The target is an arsenate reductase from Bacteroidota, possibly a single domain of the protein. The site lay mainly on two helical stretches, one near each end of the chain, together with a short strand and the loop following it.

Target sequence: MITLLHNPACSKSSCAMDYSLQFPGLAIQTRWYVQDPLSKTELQELVQKLQLPAREIVRITEKDFIAQFGTETLDEETYLDILVQQPQFLQRPILIDGNTAFIGRPPELILDYLSAKAQA

The starting binder was an antibody Fv: VH: QVQLLESGGKLVKPGGSLRLSCAASGFTIGQSSMIWIRQAPGKGLEWISYIYLPVDETIYADSLMGRFTISRDNAKNSLYLQMNSLRTEDTAVYYCARKYYKDDEDSDDTIVKYHWGQGTLVTVSS VL: DIVMTQSPLSLPVTPGEPASISCRSSQSLLLSNGKNYLEWYLQKPGQSPQLLIYLASNRASGVPDRFSGSGSGTDFTLKISRVEAEDAGVYYCMQTLLVRVTFGGGTKVEIK

A model of the two together, with the target as the first chain:
């Protein structure tokens, strides 16, 4: 089961949705993470799957983020607490496949992953 | 300066084995999407295999599955193609290529294109 | 696999004259982001393929402006406005929509 973390307000996330439609033989589910936010436990699991610091899954260069939190590096737990309360700051799109995850930026990374899965 | 340098091509008898190398500089190979492509003398270009980010999984051309294996060595920043049970039709120049991505947080101006190495010649003949 | 069909197979050209090469794909290379996942290459004798055009219409760095790519969906064209002697070689189109990249059969451009 492949899960796509999606924000329909984001053009790159919407491109990833289009790519998923190109491969109807793959079991892909979509999570609208702003309307259906990830729990702290889910975010901790996501960071483990990504093998990245929590800072890497936060939109730290977004103007509203900087206005609220500045530009200094925060604790791992602080980033997760921010994402629990303000899920719009989650970097997107993100693809999750079992114990593996990656950030699909640019969205062609998702296209290539799905293409490889469909052609395997 | 991004460079890909293939090596290891030589003359091998049918049934033999050979390992090709693709050494990368100017980028980290462990975070890249890579392909192998070959070109038989006087013929067109043929895709052989792909390794994709971030899961380090591979796919192969159907006719070559089982005889060729991709591997990588992140410490040497290198990709390898192990070729076994070689046949005369495997005679070709072998290229590695890297799929390059550039993204901008605030823009849809992405660049997606391939960078190719110089190629290495494999000849399979008795 | 996406089949790429290229024409003509051979194209003799007088220096200074225009040239046009066609490439057709068996399925659309256009996605909703407005991008066409097609590249054009020139392979000169004894050399590796050289990228000319990426994403159907963007010239690669160092490629002269006499080369242009156009088209969308399933039909693509490479144009050379004024052919020079150094343009001789085999031209290939390549789809990059799927990771199993596929190539056109090639167009041999010869300078008369």
């Amino acid at each position: 089961m492949i899960t796509l973390l999606h924000n329909p307000a984001c053009s790159k996330s919407s491109c990833a949705m289009d790519y998923s439609l190109q491969f109807p033989g793959l079991a892909i589910q979509t999570r609208w993470y702003v309307q259906d936010p990830l729990s702290k436990t889910e975010l901790q699991e996501l960071v483990q799957k990504l093998q990245l610091p929590a800072r890497e899954i936060v939109r730290i260069t977004e103007k509203d983020f900087i206005a609220q939190f500045g530009t200094e590096t925060l604790d791992e737990e602080t980033y997760l607490d921010i994402l629990v309360q303000q899920p719009q700051f989650l970097q997107r799109p993100i693809l999750i496949d079992g114990n593996t995850a990656f950030i699909g930026r640019p969205p062609e990374l998702i296209l290539d992953y799905l293409s490889a899965k469909a052609q395997a | 300066q991004v460079q890909l340098l293939e090596s290891g091509g030589k003359l091998v008898k049918p049934g033999g084995s050979l390992r090709l190398s693709c050494a990368a500089s100017g980028f980290t190979i462990g975070q890249s999407s890579m392909i192998w492509i070959r070109q038989a003398p006087g013929k067109g270009l043929e895709w052989i295999s792909y390794i994709y980010l971030p899961v380090d999984e591979t796919i192969y051309a159907d006719s070559l599955m089982g005889r060729f294996t991709i591997s990588r060595d992140n410490a040497k920043n290198s990709l390898y193609l192990q070729m076994n049970s070689l046949r005369t039709e495997d005679t070709a120049v072998y290229y590695c290529a890297r799929k390059y991505y550039k993204d901008d947080e605030d823009s849809d101006d992405t660049i997606v294109k391939y960078h190719w190495g110089q190629g290495t010649l494999v000849t399979v003949s008795s | 696999d996406i089949v790429m069909t290229q024409s003509p197979l051979s194209l003799p050209v007088t220096p200074g004259e225009p040239a046009s090469i066609s490439c057709r794909s068996s399925q659309s290379l256009l996605l909703s982001n407005g991008k066409n996942y097609l590249e054009w290459y020139l392979q000169k004798p004894g050399q590796s393929p050289q990228l000319l055009i990426y994403l159907a219409s963007n010239r690669a760095s160092g490629v002269p402006d006499r080369f242009s790519g156009s088209g969308s969906g399933t039909d693509f064209t490479l144009k050379i406005s004024r052919v020079e002697a150094e343009d001789a070689g085999v031209y290939y189109c390549m789809q990059t929509l799927l990771v199993r990249v596929t190539f056109g059969g090639g167009t041999k451009v010869e300078i008369k």

Numbering is sequential along each chain. Antibody residues are marked VH or VL, and unmarked residues belong to the target. All structures and changes in binding described here were predicted, and none was measured.

At the start, CDR-H2 lay against Tyr113 and Ala116, while CDR-H3 formed salt bridges with Lys12, Arg92, Arg105 and Asp112. CDR-L1 met Tyr19 and Glu108, and CDR-L3 ran alongside Ser115 and Gln119. Each candidate was built on the best design so far, called the reference, and compared with it.

The first replacement was VH Pro54Met, at a CDR-H2 proline with no consistent target contact. What followed for predicted binding was severe impairment. No reliable complex emerged, so contacts could not explain the loss, though the rigid proline may have been holding the loop in shape. The starting design remained the reference.

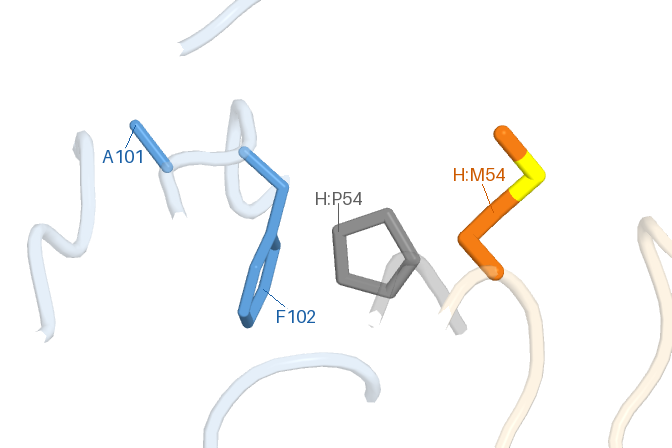
VH Pro54Met near Ala101 and Phe102, with the old side chain in gray, the new one in orange and target residues in blue. Throughout, dashed lines are the polar contacts of just the one model drawn; a bond that most other predictions lack is treated as absent in the text.

VH Tyr52Arg changed a CDR-H2 ring that rested on Tyr113. Carrying it, the binder was greatly impaired in predicted binding and could not be placed on the target with confidence. A flexible, charged side chain was probably a poor substitute for a ring on this largely nonpolar patch. It was dropped.

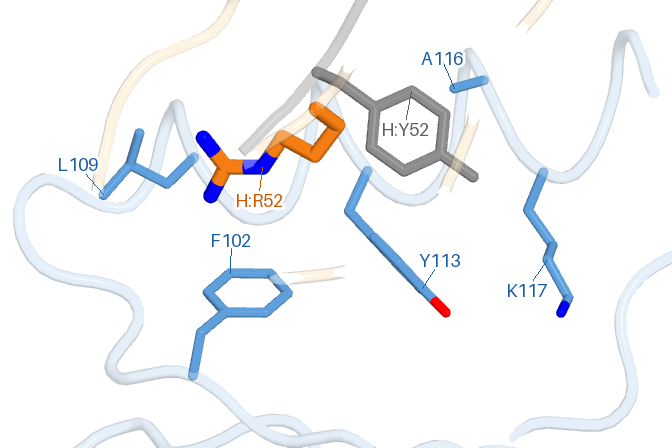
VH Tyr52Arg with Phe102, Leu109, Tyr113, Ala116 and Lys117.

VH Glu105Tyr removed a CDR-H3 carboxylate that paired with Arg92 and Arg105. The complex was predicted to form about as readily as before. The tyrosine only grazed Lys12, which suggested that the two salt bridges had contributed little. The reference was unchanged.

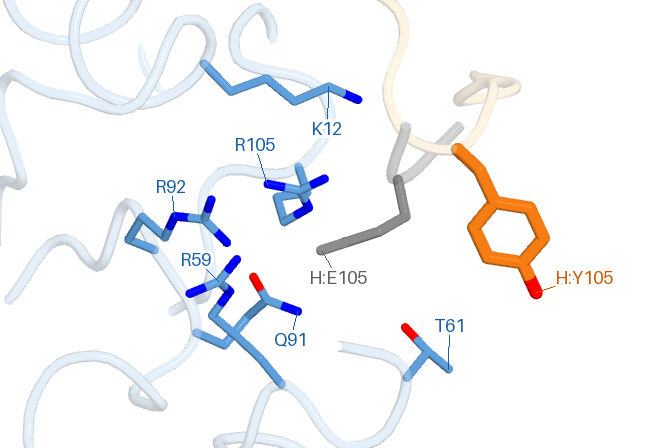
VH Glu105Tyr with Lys12, Arg92, Arg105 and neighboring target residues.

VH Tyr52Phe took the hydroxyl off the ring lying against Tyr113. Set against the reference, this variant was a much stronger predicted binder. The phenylalanine kept Tyr113 and also reached Phe102, Leu109 and Asp112, probably because a ring with no polar tip could settle further into the hydrophobic patch. Elsewhere, VH Ser33 gained a hydrogen bond to Asp112, and VL Tyr37 lost one to Tyr19. This candidate became the reference.

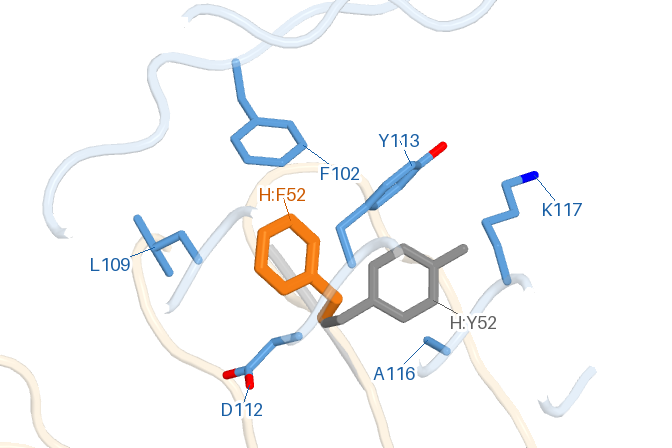
VH Tyr52Phe with Phe102, Leu109, Asp112, Tyr113, Ala116 and Lys117.

Next came VL Asn33Phe in CDR-L1, where the asparagine now touched Met17. The predicted result was a clear enhancement of binding. The ring lay against Ser11 and Cys15, whose small side chains plausibly left room for a broad nonpolar group. VH Asp103 and VH Ser107 gained contacts with nearby Lys12, although the hydrogen bond from VH Ser33 disappeared. The replacement was carried forward.

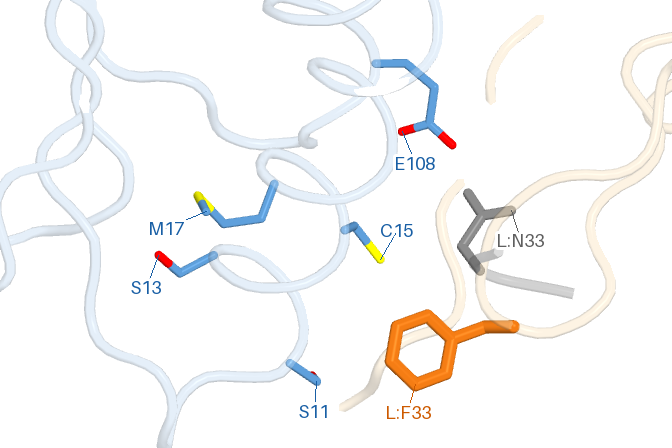
VL Asn33Phe with Ser11, Ser13, Cys15, Met17 and Glu108.

One candidate combined VH Tyr50Arg, VH Val55His, VH Asp103Trp and VL Tyr37His. In the reference, VH Tyr50 touched Ala116, VH Val55 touched Thr100 and Tyr113, and VH Asp103 formed salt bridges with Lys12 and Arg105. VL Tyr37 hydrogen-bonded to Tyr19 and Glu108. With all four changed, the binder was severely impaired in predicted binding, and its position on the target was uncertain. Packing and polar pairing had been altered together, so this candidate could not apportion the blame. None was kept.

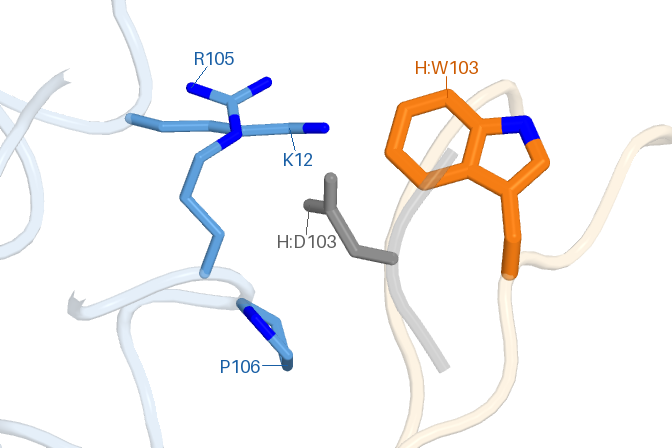
VH Asp103Trp near Lys12, Arg105 and Pro106, with the variant overlaid on the earlier design's pose.

VH Phe52Ile exchanged the ring contacting Phe102, Leu109 and Tyr113 for a branched aliphatic group. The complex was expected to form far less readily. Isoleucine merely brushed Asp112, Tyr113 and Ala116, while VH Tyr50 and VH Glu57 also lost packing. Hydrophobicity alone seemed insufficient without the reach and flat face of the ring. Phenylalanine stayed.

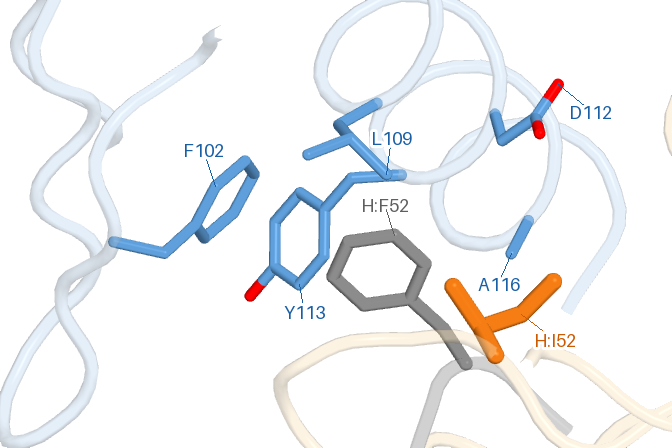
VH Phe52Ile with Phe102, Leu109, Asp112, Tyr113 and Ala116.

VH Ser33Asn enlarged a CDR-H1 residue in marginal contact with Asp112. This variant was a weaker predicted binder than the reference. Asparagine engaged Asp112 no better, while VH Phe52 shifted from Phe102 and Leu109 toward Ala116, and VH Tyr50 lost its contact there. The extra bulk may have disturbed the seating of CDR-H2. Serine was retained.

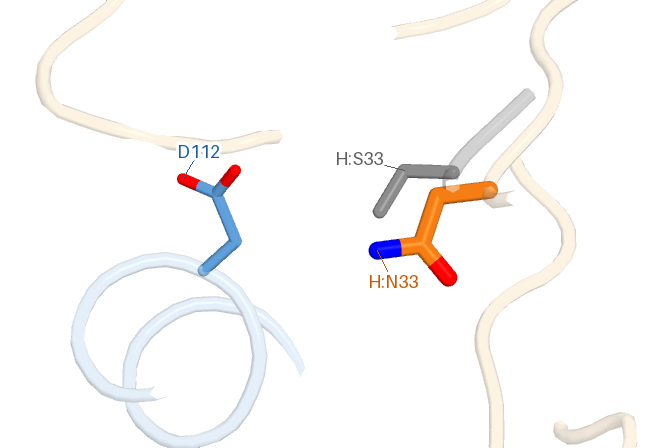
VH Ser33Asn beside Asp112.

VH Phe52Met, VH Asp104Glu, VL Leu98Ile and VL Val99Lys were made together. VH Phe52 had occupied the hydrophobic patch, VH Asp104 had a backbone-mediated hydrogen bond with Lys12, and VL Leu98 touched Phe23. VL Val99 lay against Asp112, Ser115 and Ala116. A large impairment of predicted binding followed, with no dependable model of the complex. Losing the ring or crowding a lysine against the helix could have been responsible, but neither change was isolated. The set was discarded.

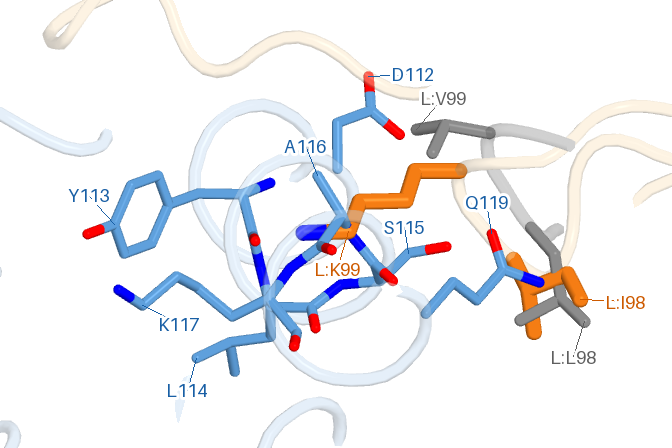
VL Val99Lys and VL Leu98Ile beside the target stretch from Asp112 to Gln119, overlaid on the earlier design's pose.

VH Tyr50Arg was then tried alone, replacing the CDR-H2 ring that covered Ala116. The binder was greatly impaired in predicted binding, again without a trustworthy placement. An alanine methyl offers nothing to compensate a buried charge, which may explain the loss. This replacement could have sufficed to undo the earlier combination containing it, leaving the other three changes unjudged. The reference stood.

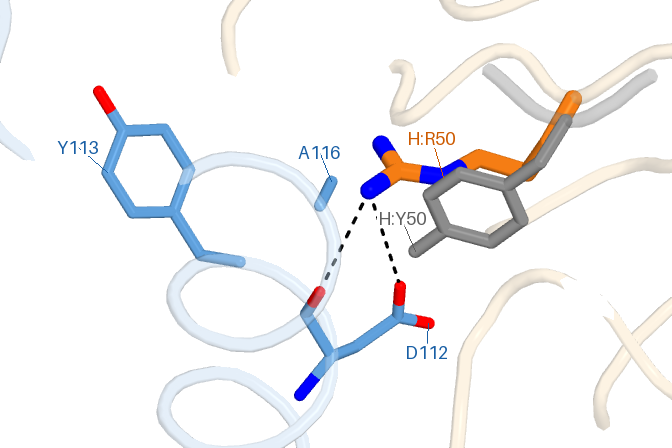
VH Tyr50Arg with Asp112, Tyr113 and Ala116.

VL Leu31Thr shortened a CDR-L1 side chain nestled against Tyr19, Gln22 and Leu111. The complex was predicted to form less readily. Threonine made no lasting contact, and neighboring VL Ser32 and VL Phe33 lost their packing against Cys15 and Ser11, respectively. Leucine, which was kept, probably anchored the loop by spanning the two target helices.

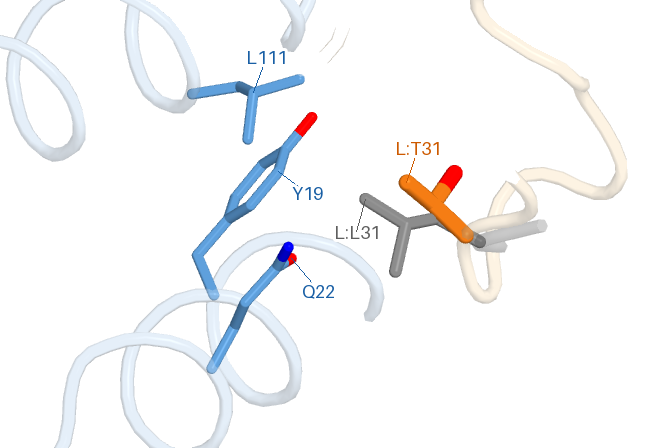
VL Leu31Thr with Tyr19, Gln22 and Leu111.

VH Glu57Tyr replaced a CDR-H2 glutamate that lay against Tyr113 and formed a salt bridge with Lys117. The variant was a roughly equivalent predicted binder. Tyrosine touched Tyr113, Ala116, Lys117 and Ala120, so wider packing may have offset the lost charge pair. It was not adopted.

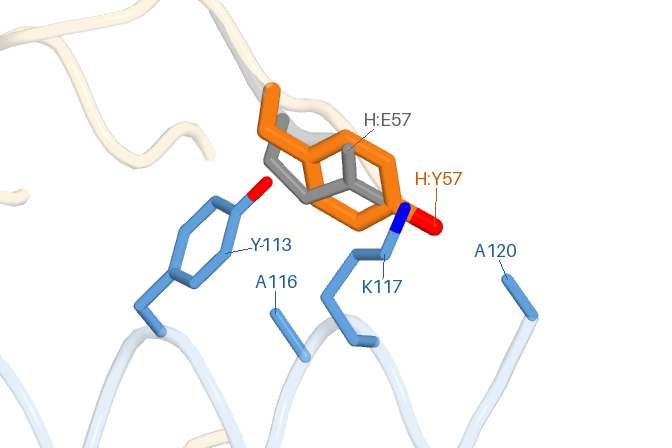
VH Glu57Tyr with Tyr113, Ala116, Lys117 and Ala120.

Another candidate joined VH Glu57Leu, VH Ser107Ala, VL Leu97Lys and VL Arg100His. Besides the glutamate's pairing with Lys117, the old contacts included backbone-mediated hydrogen bonds of VH Ser107 with Lys12 and VL Arg100 with Gln119, and the packing of VL Leu97 against Leu111. The predicted effect was a clear enhancement of binding.

VH Leu57 lay against Tyr113, Ala116 and Lys117. VH Ala107 fitted against Ser11, Lys12 and Cys15, with a backbone-mediated hydrogen bond to Ser11. VL Lys97 made only glancing contacts, VL His100 kept the packing against Gln119, and VH Glu105 lost its salt bridge with Arg105. Added nonpolar contact may have outweighed the polar losses, but no single replacement could be credited. All four entered the reference.

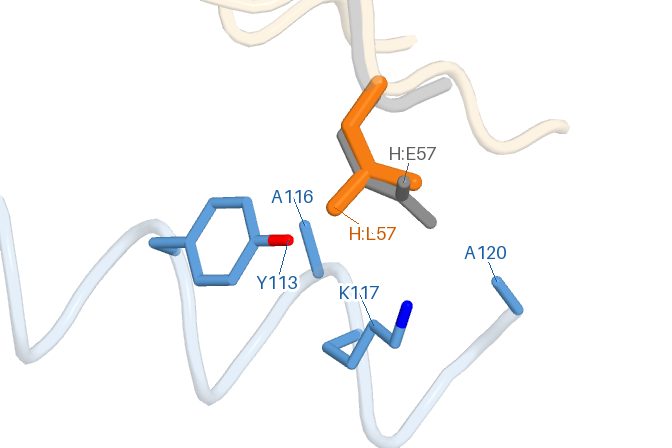
VH Glu57Leu with Tyr113, Ala116, Lys117 and Ala120.

VH Ala107Pro altered the CDR-H3 residue now touching Ser11, Lys12 and Cys15. Carrying it, the binder was essentially unchanged in predicted binding. Proline kept only the packing against Ser11, suggesting that the other contacts were dispensable or that a stiffer loop made up for them. Alanine stayed.

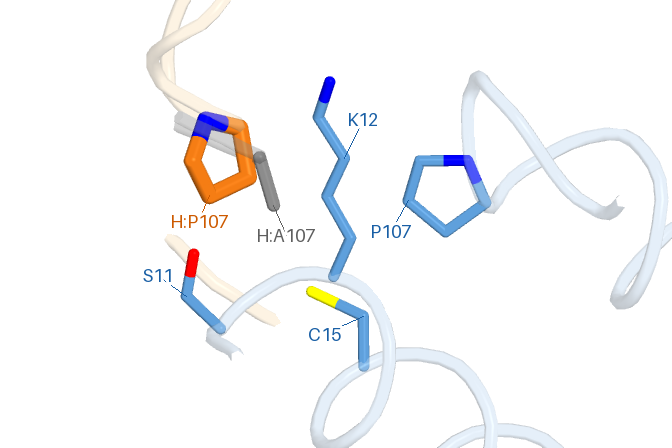
VH Ala107Pro with Ser11, Lys12, Cys15 and Pro107.

VH Leu57Tyr put a ring where leucine met Tyr113, Ala116 and Lys117. The complex was expected to form about as readily. Tyrosine touched the same three residues, while VH Phe52 lost contact with Asp112. As tyrosine had matched both glutamate and leucine, this position appeared tolerant, and leucine was a doubtful explanation for the combined gain. The reference was kept.

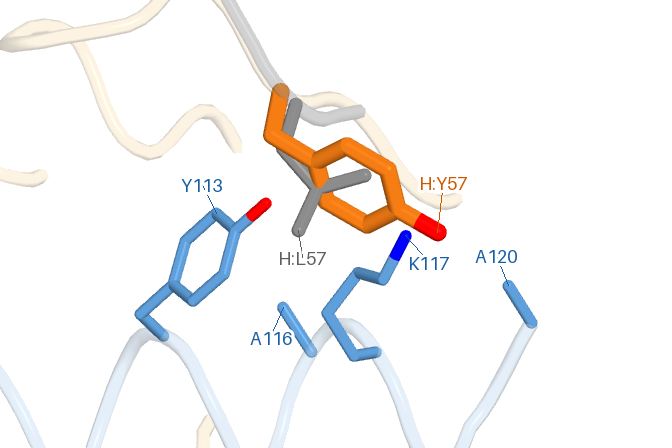
VH Leu57Tyr with Tyr113, Ala116, Lys117 and Ala120.

The best design carried VH Tyr52Phe, VH Glu57Leu, VH Ser107Ala, VL Asn33Phe, VL Leu97Lys and VL Arg100His. It was predicted to bind far better than the starting design, through a confidently modelled interface.

Final sequence: VH: QVQLLESGGKLVKPGGSLRLSCAASGFTIGQSSMIWIRQAPGKGLEWISYIFLPVDLTIYADSLMGRFTISRDNAKNSLYLQMNSLRTEDTAVYYCARKYYKDDEDADDTIVKYHWGQGTLVTVSS VL: DIVMTQSPLSLPVTPGEPASISCRSSQSLLLSFGKNYLEWYLQKPGQSPQLLIYLASNRASGVPDRFSGSGSGTDFTLKISRVEAEDAGVYYCMQTKLVHVTFGGGTKVEIK

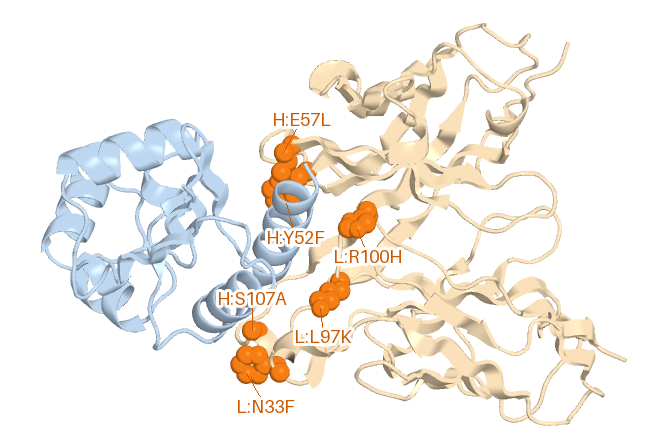
The final complex, with the target in pale blue, the binder in pale orange and side chains that differ from the start as orange spheres.

On this target, the predictions favored well-fitted nonpolar side chains, above all phenylalanine at VH 52 against Phe102, Leu109 and Tyr113. They also favored tyrosine at VH 50 over Ala116, leucine at VL 31 against Tyr19, Gln22 and Leu111, and phenylalanine at VL 33 beside Ser11 and Cys15. Salt bridges from VH Lys99 to Asp112, VH Asp103 to Lys12 and Arg105, and VL Lys35 to Glu108 persisted, though none was tested alone. VH 57, 105 and 107 tolerated change and appeared less critical. The predictions argued against arginine at VH 50 or 52, isoleucine in place of the VH 52 ring, a shorter side chain at VL 31, added bulk at VH 33, and exchanging VH Pro54 for a flexible methionine.